# A helical minibinder against a Bacillus SMI1/KNR4 family protein

Target, the SMI1/KNR4 family protein: MLVEDMILNYFRKYQDEDSVIYGTLTDEEVSYIERELNVKLPDSYKWYIKQFGTGGILGIWIEGGSPGEIEESTVIETTRTFQEQGLPDGYVVIVNHGPYLMVLDTNQMKDGECPVLNWSPYEDNTIYAKDHFFEYLLCEIIEGIDSFAE

Starting binder, 92 residues: SPRRRREIAIQRARFQALYKKPKYIRAYRRGIELSPEEVRSDLLHLLREAESVLPGEAAGEAAGFFERLDFGSEEDALRFIDFLIEAYRAAV

Structure prediction before any mutation:
């Protein structure tokens, strides 16, 4: 069973009035994001933003693309903001939790995937979170189901 | 556009609050005691984000609510988080 199918099933089941999902991106829009950030993005994250743009379910907000307004994409704006605060080249900000960020470290690409890290502009302590964006996303979805659906 | 950027900032702030809420739900359900210092830190970060994106009156109400919180009370924490979520919904 494909992880993409699992994610689509979770979105269909748990999308509600609190969910914000910007919409699908074209391949050209995804390529625009890669060029603006000067990175190659992992296949899993590209699939996600192609399906949903920006946002998610169950309290999840993944920075991504803004369909039809791709130059104002949330992942571009957020990554550039934190580059001004010391975010290393090749890190892409996908979640802003406030005190810390979840980032893709595209400097560690392996077989079309890269790790998700916990990074903070306020602390000199970067922590590995997951080796793969889909692993990260599924863990967040499962935690959200456990907490919100009951 | 400035309007679009404001809407995005409000939505991001709303999801920060939604993301934090499960910690307090689980603590309540499982009888897990959280330190008042940890609770204050969590809620202060949420307040600072609220102050940056909400209109002045709503931001002032959030600050007032924060000042009256019992940081040993999970119920107070959840009430504050829910207040912020509703304030963000009203602001978009």

The site is built largely from target loops. V20, the G56–W61 stretch and H97 form a mostly uncharged centre, flanked by acidic residues such as D18, E63, E69 and E72. To one side, a target helix presents E140, E143, D146, S147 and F148. The binder lays its arginine-rich first helix across this surface, with further contacts from H45 in its second helix and R89 in its fourth.

All structures and outcomes here are computed predictions, and none has been checked by experiment. Each trial makes a replacement in the running best, which at first is the starting binder.

## Binder positions facing target F148

Trial 1. Carrying L18→D, the binder is predicted to attach to the target far more firmly. The leucine, midway along the first helix, only grazes target D18, G59 and F148, and the aspartate keeps just a faint touch on G59 and F148. Further away, binder S1 and R4 gain hydrogen bonds to target E69 and P67, and binder R5 settles against E72. Binder I8 leaves target T74, while binder R12 loses its hydrogen bond to T78 and R14 its salt bridge to target D18.

The helix may sit a little differently, but the contacts at position 18 do not explain so large a gain. This design becomes the running best.

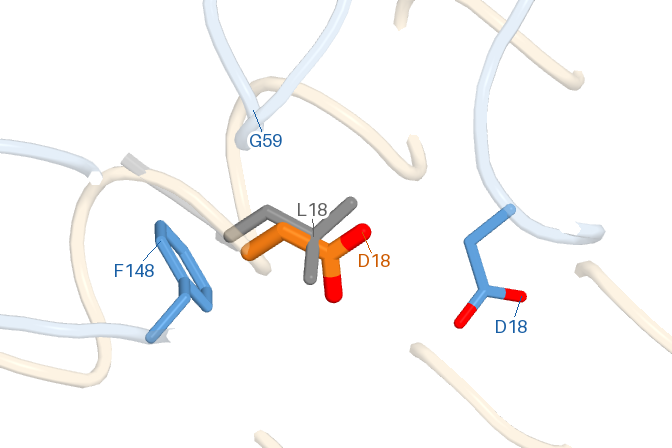
Binder L18→D near target D18, G59 and F148, with the old side chain in gray, the new one in orange and target residues in blue. Each close-up shows one of several predicted models, with close polar atoms joined by dashes; only those that persist from model to model count as bonds in the text.

Trial 2. The binder bearing P22→Q is expected to stick to the target better than the running best. The proline rests against target S147 and F148. Glutamine keeps both contacts and adds a hydrogen bond to the backbone of target L58, while its own backbone bonds to S147. Binder F15 now reaches target I57, and binder R26 lies against E143 and bonds to its backbone.

Proline has no backbone amide hydrogen and tends to distort a helix, so the gain plausibly combines better helix geometry with a polar side chain long enough to reach the target loop. The replacement is carried forward with L18→D.

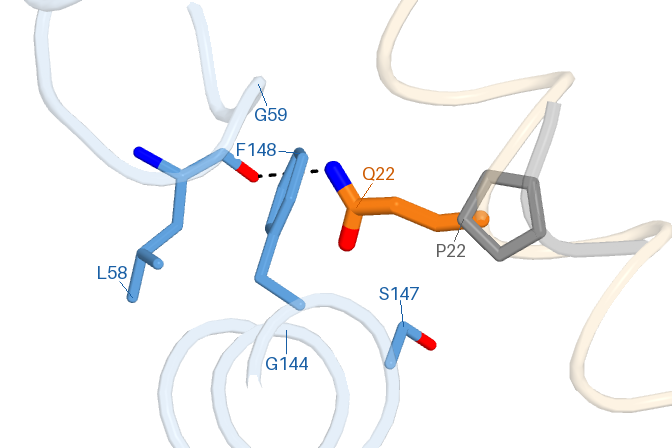
Binder P22→Q with target L58, G59, G144, S147 and F148.

## Along the target helix

Trial 3. With R29→K, the modelled binder holds the target about as firmly as before. The arginine, near the end of the first helix, forms salt bridges with target D146 and E150. Lysine keeps the positive charge but makes only a hydrogen bond to the backbone of D146. Salt bridges at a rim compete with water, which may be why these are so easily given up. The running best is unchanged.

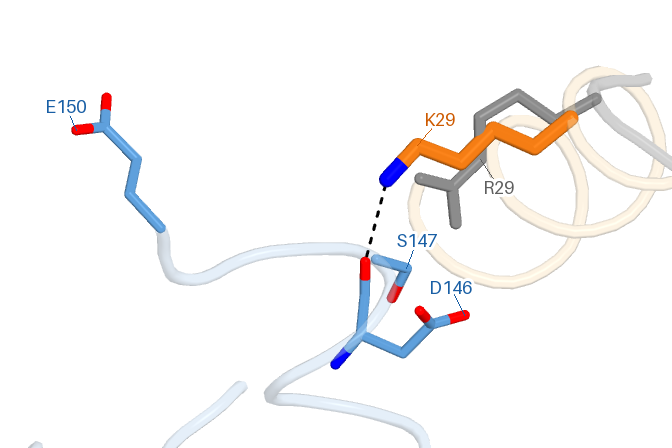
Binder R29→K beside target D146, S147 and E150.

Trial 4. The binder with Y19→Q underperforms the running best in predicted binding. The tyrosine lies against target G59, H97 and E140 and hydrogen-bonds to E140, spanning the central loops and the target helix. Glutamine offers only a hydrogen bond to H97. Binder F15 also loses target I57, and the hydrogen bonds from the Q22 backbone to target S147 and from R26 to the target E143 backbone disappear.

A flexible amide probably cannot replace a flat ring that covers H97 while presenting a polar group to E140. Tyrosine stays.

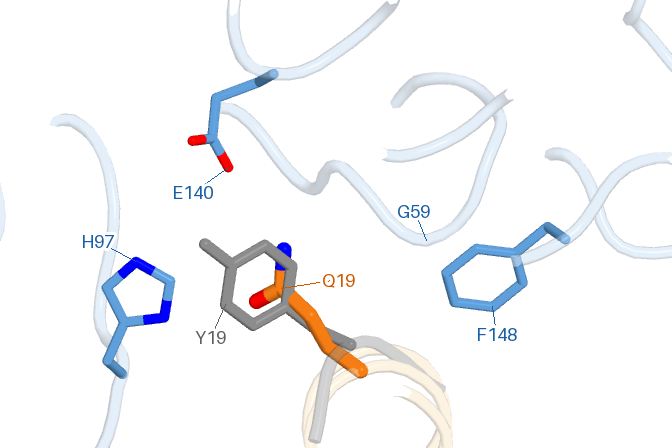
Binder Y19→Q among target G59, H97, E140 and F148.

Trial 5. Once R29→Q is introduced, the computed interaction between binder and target persists essentially unaltered. The salt bridges to target D146 and E150 go, and glutamine finds no lasting partner. The backbone of binder Q22 also loses its bond to target S147. Together with the lysine result, this suggests that neither the charge nor the contacts of position 29 contribute much. The replacement is not kept.

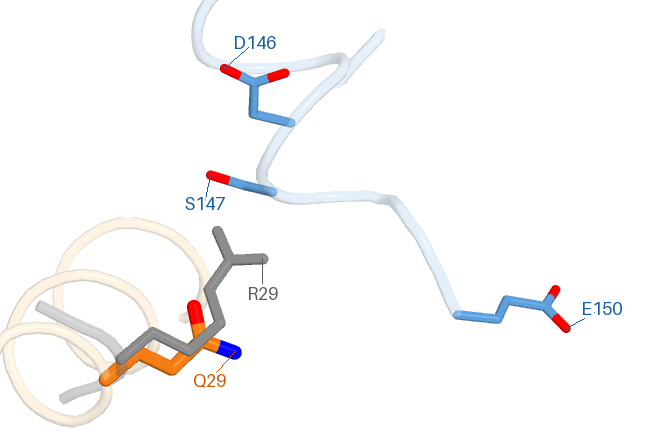
Binder R29→Q beside target D146, S147 and E150.

## The loop surface around target W61

Trial 6. The F15→P variant is predicted to bind the target far worse. The phenylalanine nestles among target S19, V20, G56, I57, G59, I60 and W61, where the glycines let a ring come close to the main chain. Proline touches only W61. At the binder's amino terminus, S1 loses its hydrogen bonds to target E69 and E72, and R4 loses its bond to P67.

New contacts from binder R12, R14 and Q16 to target T74, D18 and H97, respectively, do not compensate. Proline likely both empties a nonpolar pocket and disturbs the helix, and it is rejected.

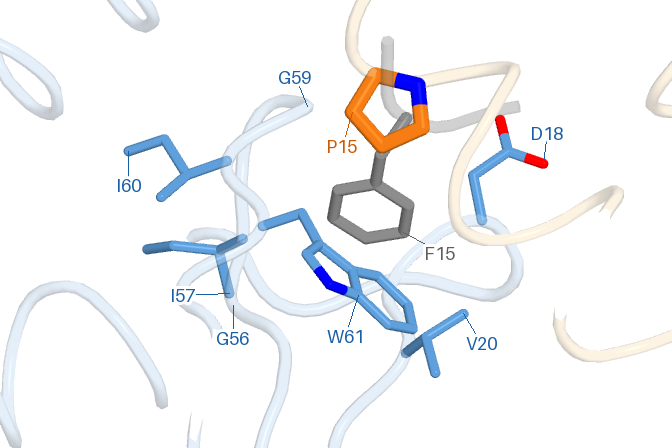
Binder F15→P with target D18, V20, G56, I57, G59, I60 and W61.

Trial 7. Carrying F15→E, the binder is expected to attach far less firmly. The prediction does not settle on a reliable placement of the binder, so no glutamate contacts can be trusted. A reasonable inference is that a carboxylate is costly to strip of water where the phenyl ring meets target V20, I57 and W61, particularly on a target that is already acidic. The running best keeps phenylalanine.

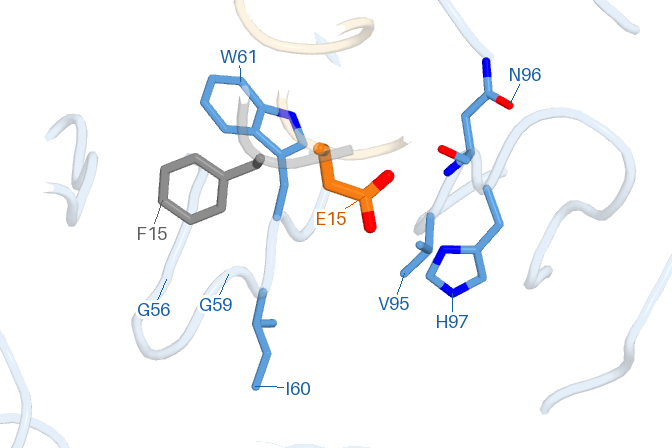
Binder F15→E with target G56, G59, I60, W61, V95, N96 and H97.

Trial 8. The binder bearing F15→T sticks to the target worse than the running best in the prediction. Threonine retains target G59 and W61 but misses S19, V20, G56, I57 and I60. Binder S1 and R4 lose the same hydrogen bonds as with proline, while binder H45 gains contact with target Y122.

The penalty is smaller than for proline or glutamate. Threonine is uncharged and keeps its backbone amide hydrogen, but seems too small and polar to cover this surface well. It is not carried forward.

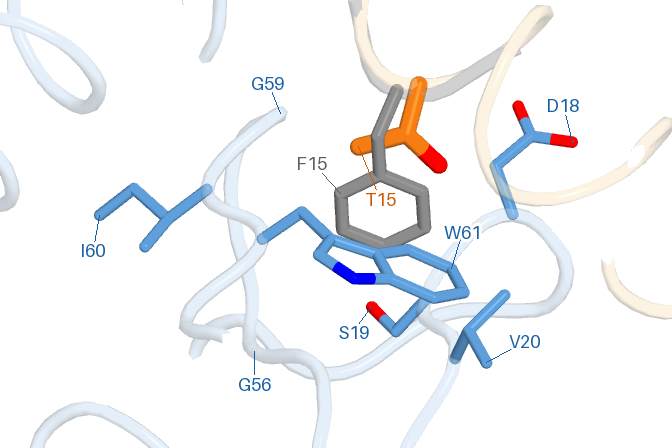
Binder F15→T with target D18, S19, V20, G56, G59, I60 and W61.

## The two flanks of the site

Trial 9. With R26→L, the binder is computed to hold the target about as firmly. The arginine lies along target E143 and S147, with a salt bridge to E143 and hydrogen bonds to its backbone and to S147. Leucine cannot make these polar bonds but still leans on E143, D146 and S147. Binder K23 picks up a salt bridge to target E140, and binder R4 and I8 settle against E69 and T74. Binder Q22 loses its backbone bond to S147 and its contact with F148.

Nonpolar contact and these rearrangements may offset the lost bonds. The running best retains arginine.

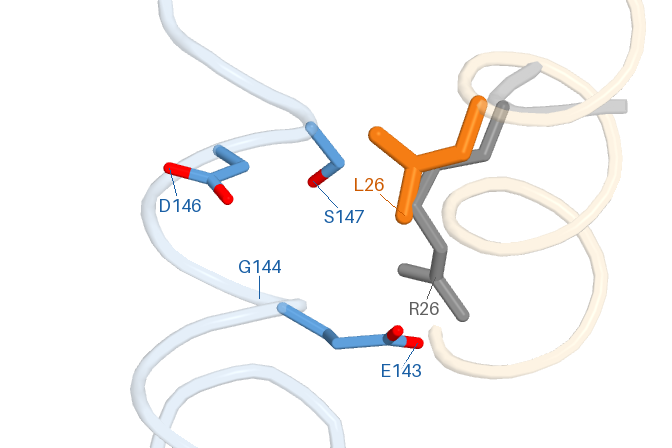
Binder R26→L beside target E143, G144, D146 and S147.

Trial 10. The binder with E7→L roughly matches the running best in predicted affinity. Position 7 lies early in the first helix, and glutamate and leucine alike merely brush target Y22. Binder Q11 gains a hydrogen bond to that tyrosine and R4 rests against target E69, while binder Q22 loses the same contacts as in the previous trial. A hydrophobic side chain presumably gains little where it has so little surface to bury. Glutamate stays.

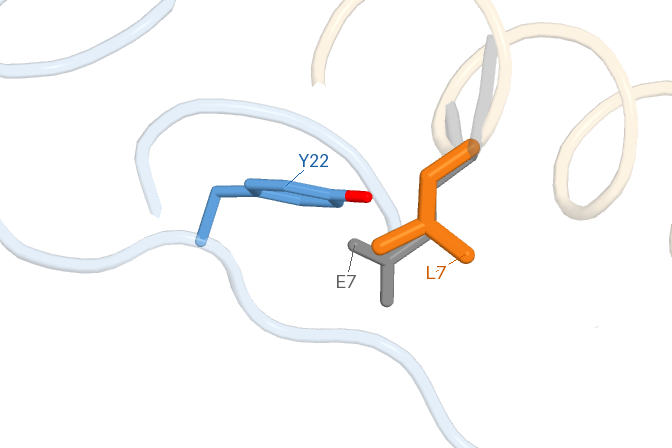
Binder E7→L near target Y22.

Trial 11. Once R4→K is introduced, the modelled interaction remains about as strong. The arginine hydrogen-bonds to the backbone of target P67 and forms a salt bridge with E69, whereas the shorter lysine only skims Y22, P67 and E69. The backbone bonds from binder S1 to target E72 and from Q22 to target S147 also lapse. These polar contacts appear to add little net stability. The running best does not change.

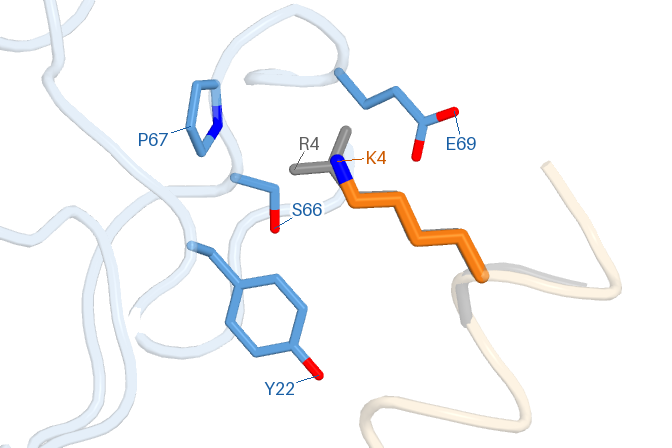
Binder R4→K with target Y22, S66, P67 and E69.

## The central turns of the binder's first helix

Trial 12. The Y19→H variant is predicted to bind the target about as well. Histidine gives up the tyrosine's close fit against target G59 and E140, but still lies on H97 and hydrogen-bonds to E140. Binder F15 loses target I57, as it does with glutamine at position 19, so that loss alone is unlikely to explain the glutamine penalty.

What tyrosine and histidine share is a ring against H97 and a bond to E140, and this combination probably matters. Tyrosine remains in the running best.

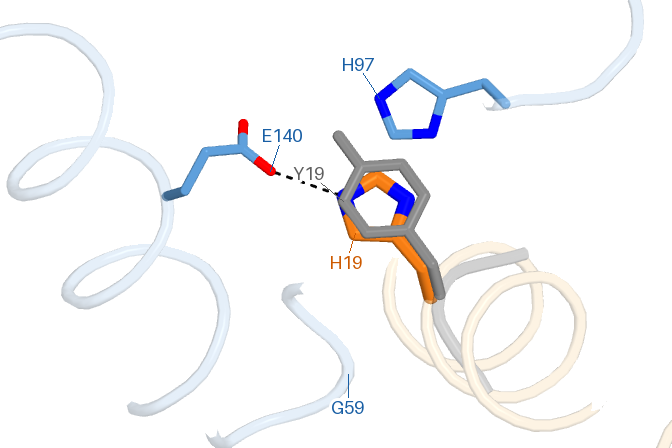
Binder Y19→H among target G59, H97 and E140.

Trial 13. Carrying F15→I, the binder is expected to attach with about equal firmness. Isoleucine covers less of the pocket than phenylalanine, keeping target V20, G59 and W61. Binder K23 and R26 gain salt bridges to target E143 and D146, and R4 rests against E69. Meanwhile binder Q11 leaves target W61, and binder S1 and Q16 lose hydrogen bonds to E72 and N96.

An aromatic ring therefore seems optional. Isoleucine branches like threonine but is larger, wholly nonpolar and reaches V20, which may account for their different outcomes. With no gain, phenylalanine is retained.

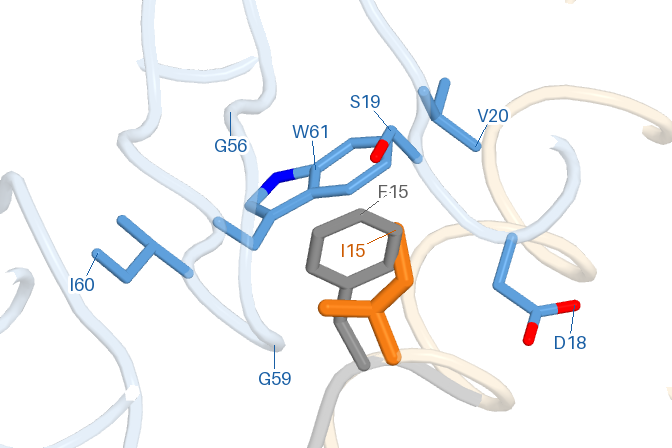
Binder F15→I with target D18, S19, V20, G56, G59, I60 and W61.

Trial 14. The binder bearing R14→H is computed to stick about as well as the running best. The arginine lies against target D18 and hydrogen-bonds to its backbone, and histidine keeps the contact without the bond. Binder H45 now touches and hydrogen-bonds to target Y122, while the Q22 backbone loses its bond to target S147. The arginine's hydrogen bond may be dispensable, or these changes may cancel. The replacement is not adopted.

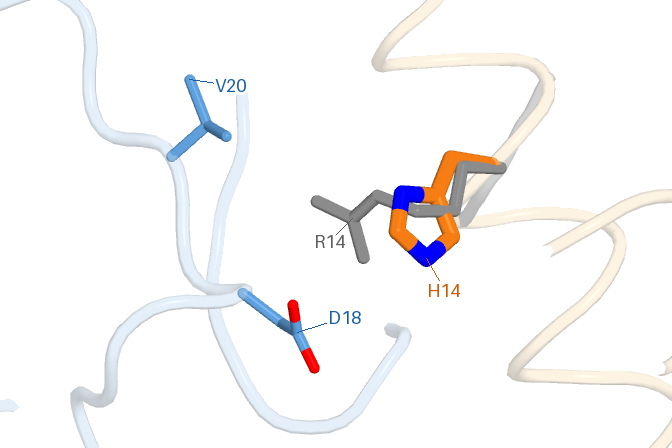
Binder R14→H beside target D18 and V20.

Trial 15. With K21→E, the binder is predicted to hold the target more firmly. Neither lysine nor glutamate makes a persistent contact with the target. Binder H45 gains contact and a hydrogen bond with target Y122, while the backbones of binder S1 and Q22 lose their bonds to E72 and S147.

The same H45 contacts bring no net gain in the previous trial, so the contacts do not clearly explain this result. One possibility is that glutamate steadies a helix crowded with positive charges. This design becomes the running best.

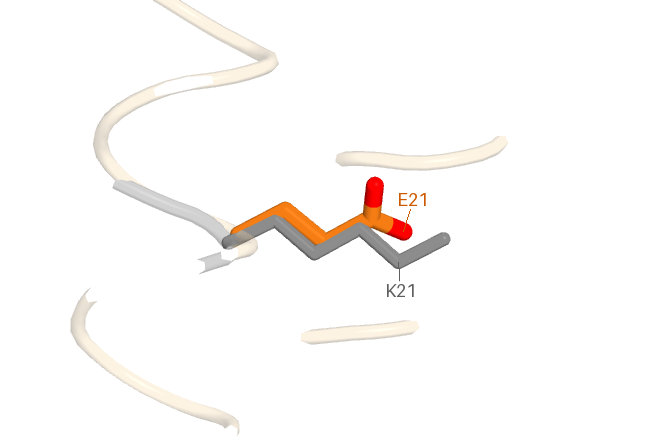
Binder K21→E, with no target residue close enough to be drawn.

Trial 16. The binder with Q11→W roughly matches the running best in computed binding. Glutamine already lies against target V20 and W61, and the much larger tryptophan meets the same partners. Binder H45 shifts onto target H97, losing P99 and both its contact and its hydrogen bond with Y122. The extra bulk apparently finds no new pocket to fill, and glutamine stays.

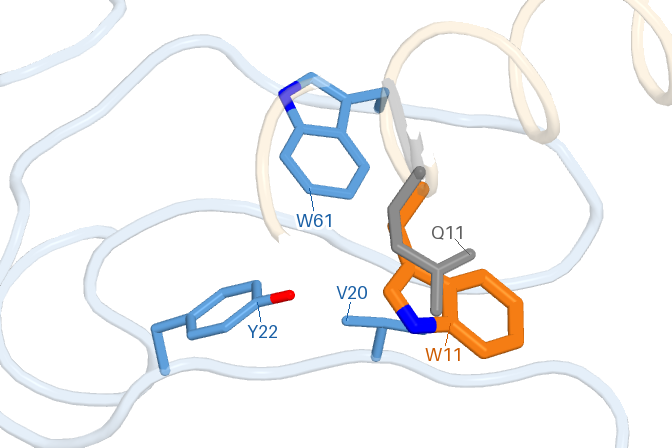
Binder Q11→W with target V20, Y22 and W61.

## The whole interface

The best design overall carries L18→D + K21→E + P22→Q. It is predicted to bind far better than the starting binder, and its interface is modelled with confidence.

Final binder: SPRRRREIAIQRARFQADYKEQKYIRAYRRGIELSPEEVRSDLLHLLREAESVLPGEAAGEAAGFFERLDFGSEEDALRFIDFLIEAYRAAV

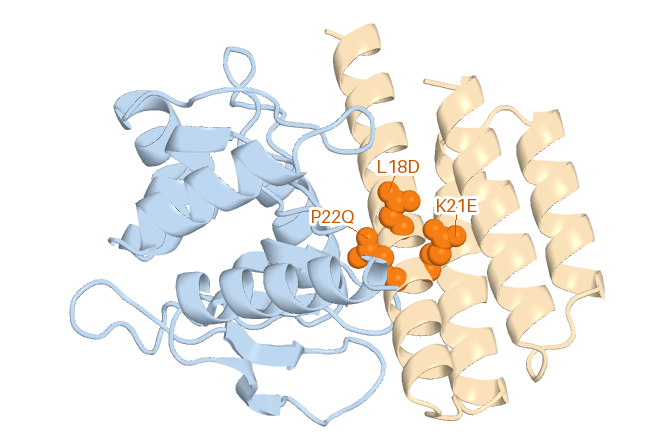
The final complex, with the target in pale blue, the binder in pale orange and the side chains that differ from the start as orange spheres.

The predictions favor a helix anchored by binder positions 15 and 19. Position 15 needs a sizeable nonpolar side chain, phenylalanine or isoleucine, against target V20, G59 and W61. Position 19 suits a hydrogen-bonding ring, tyrosine or histidine, between target H97 and E140. At position 22, glutamine reaches the backbone of target L58 and is preferred to proline. Aspartate at binder position 18 and glutamate at 21 are also favored, although they make little or no contact with the target.

Binder positions 4, 7, 11, 14, 26 and 29 tolerate the single replacements tried, and neither added hydrophobic bulk nor any one rim salt bridge tested there appears decisive. The choices to avoid are glutamine at position 19, threonine at 15 and, above all, proline or glutamate at 15.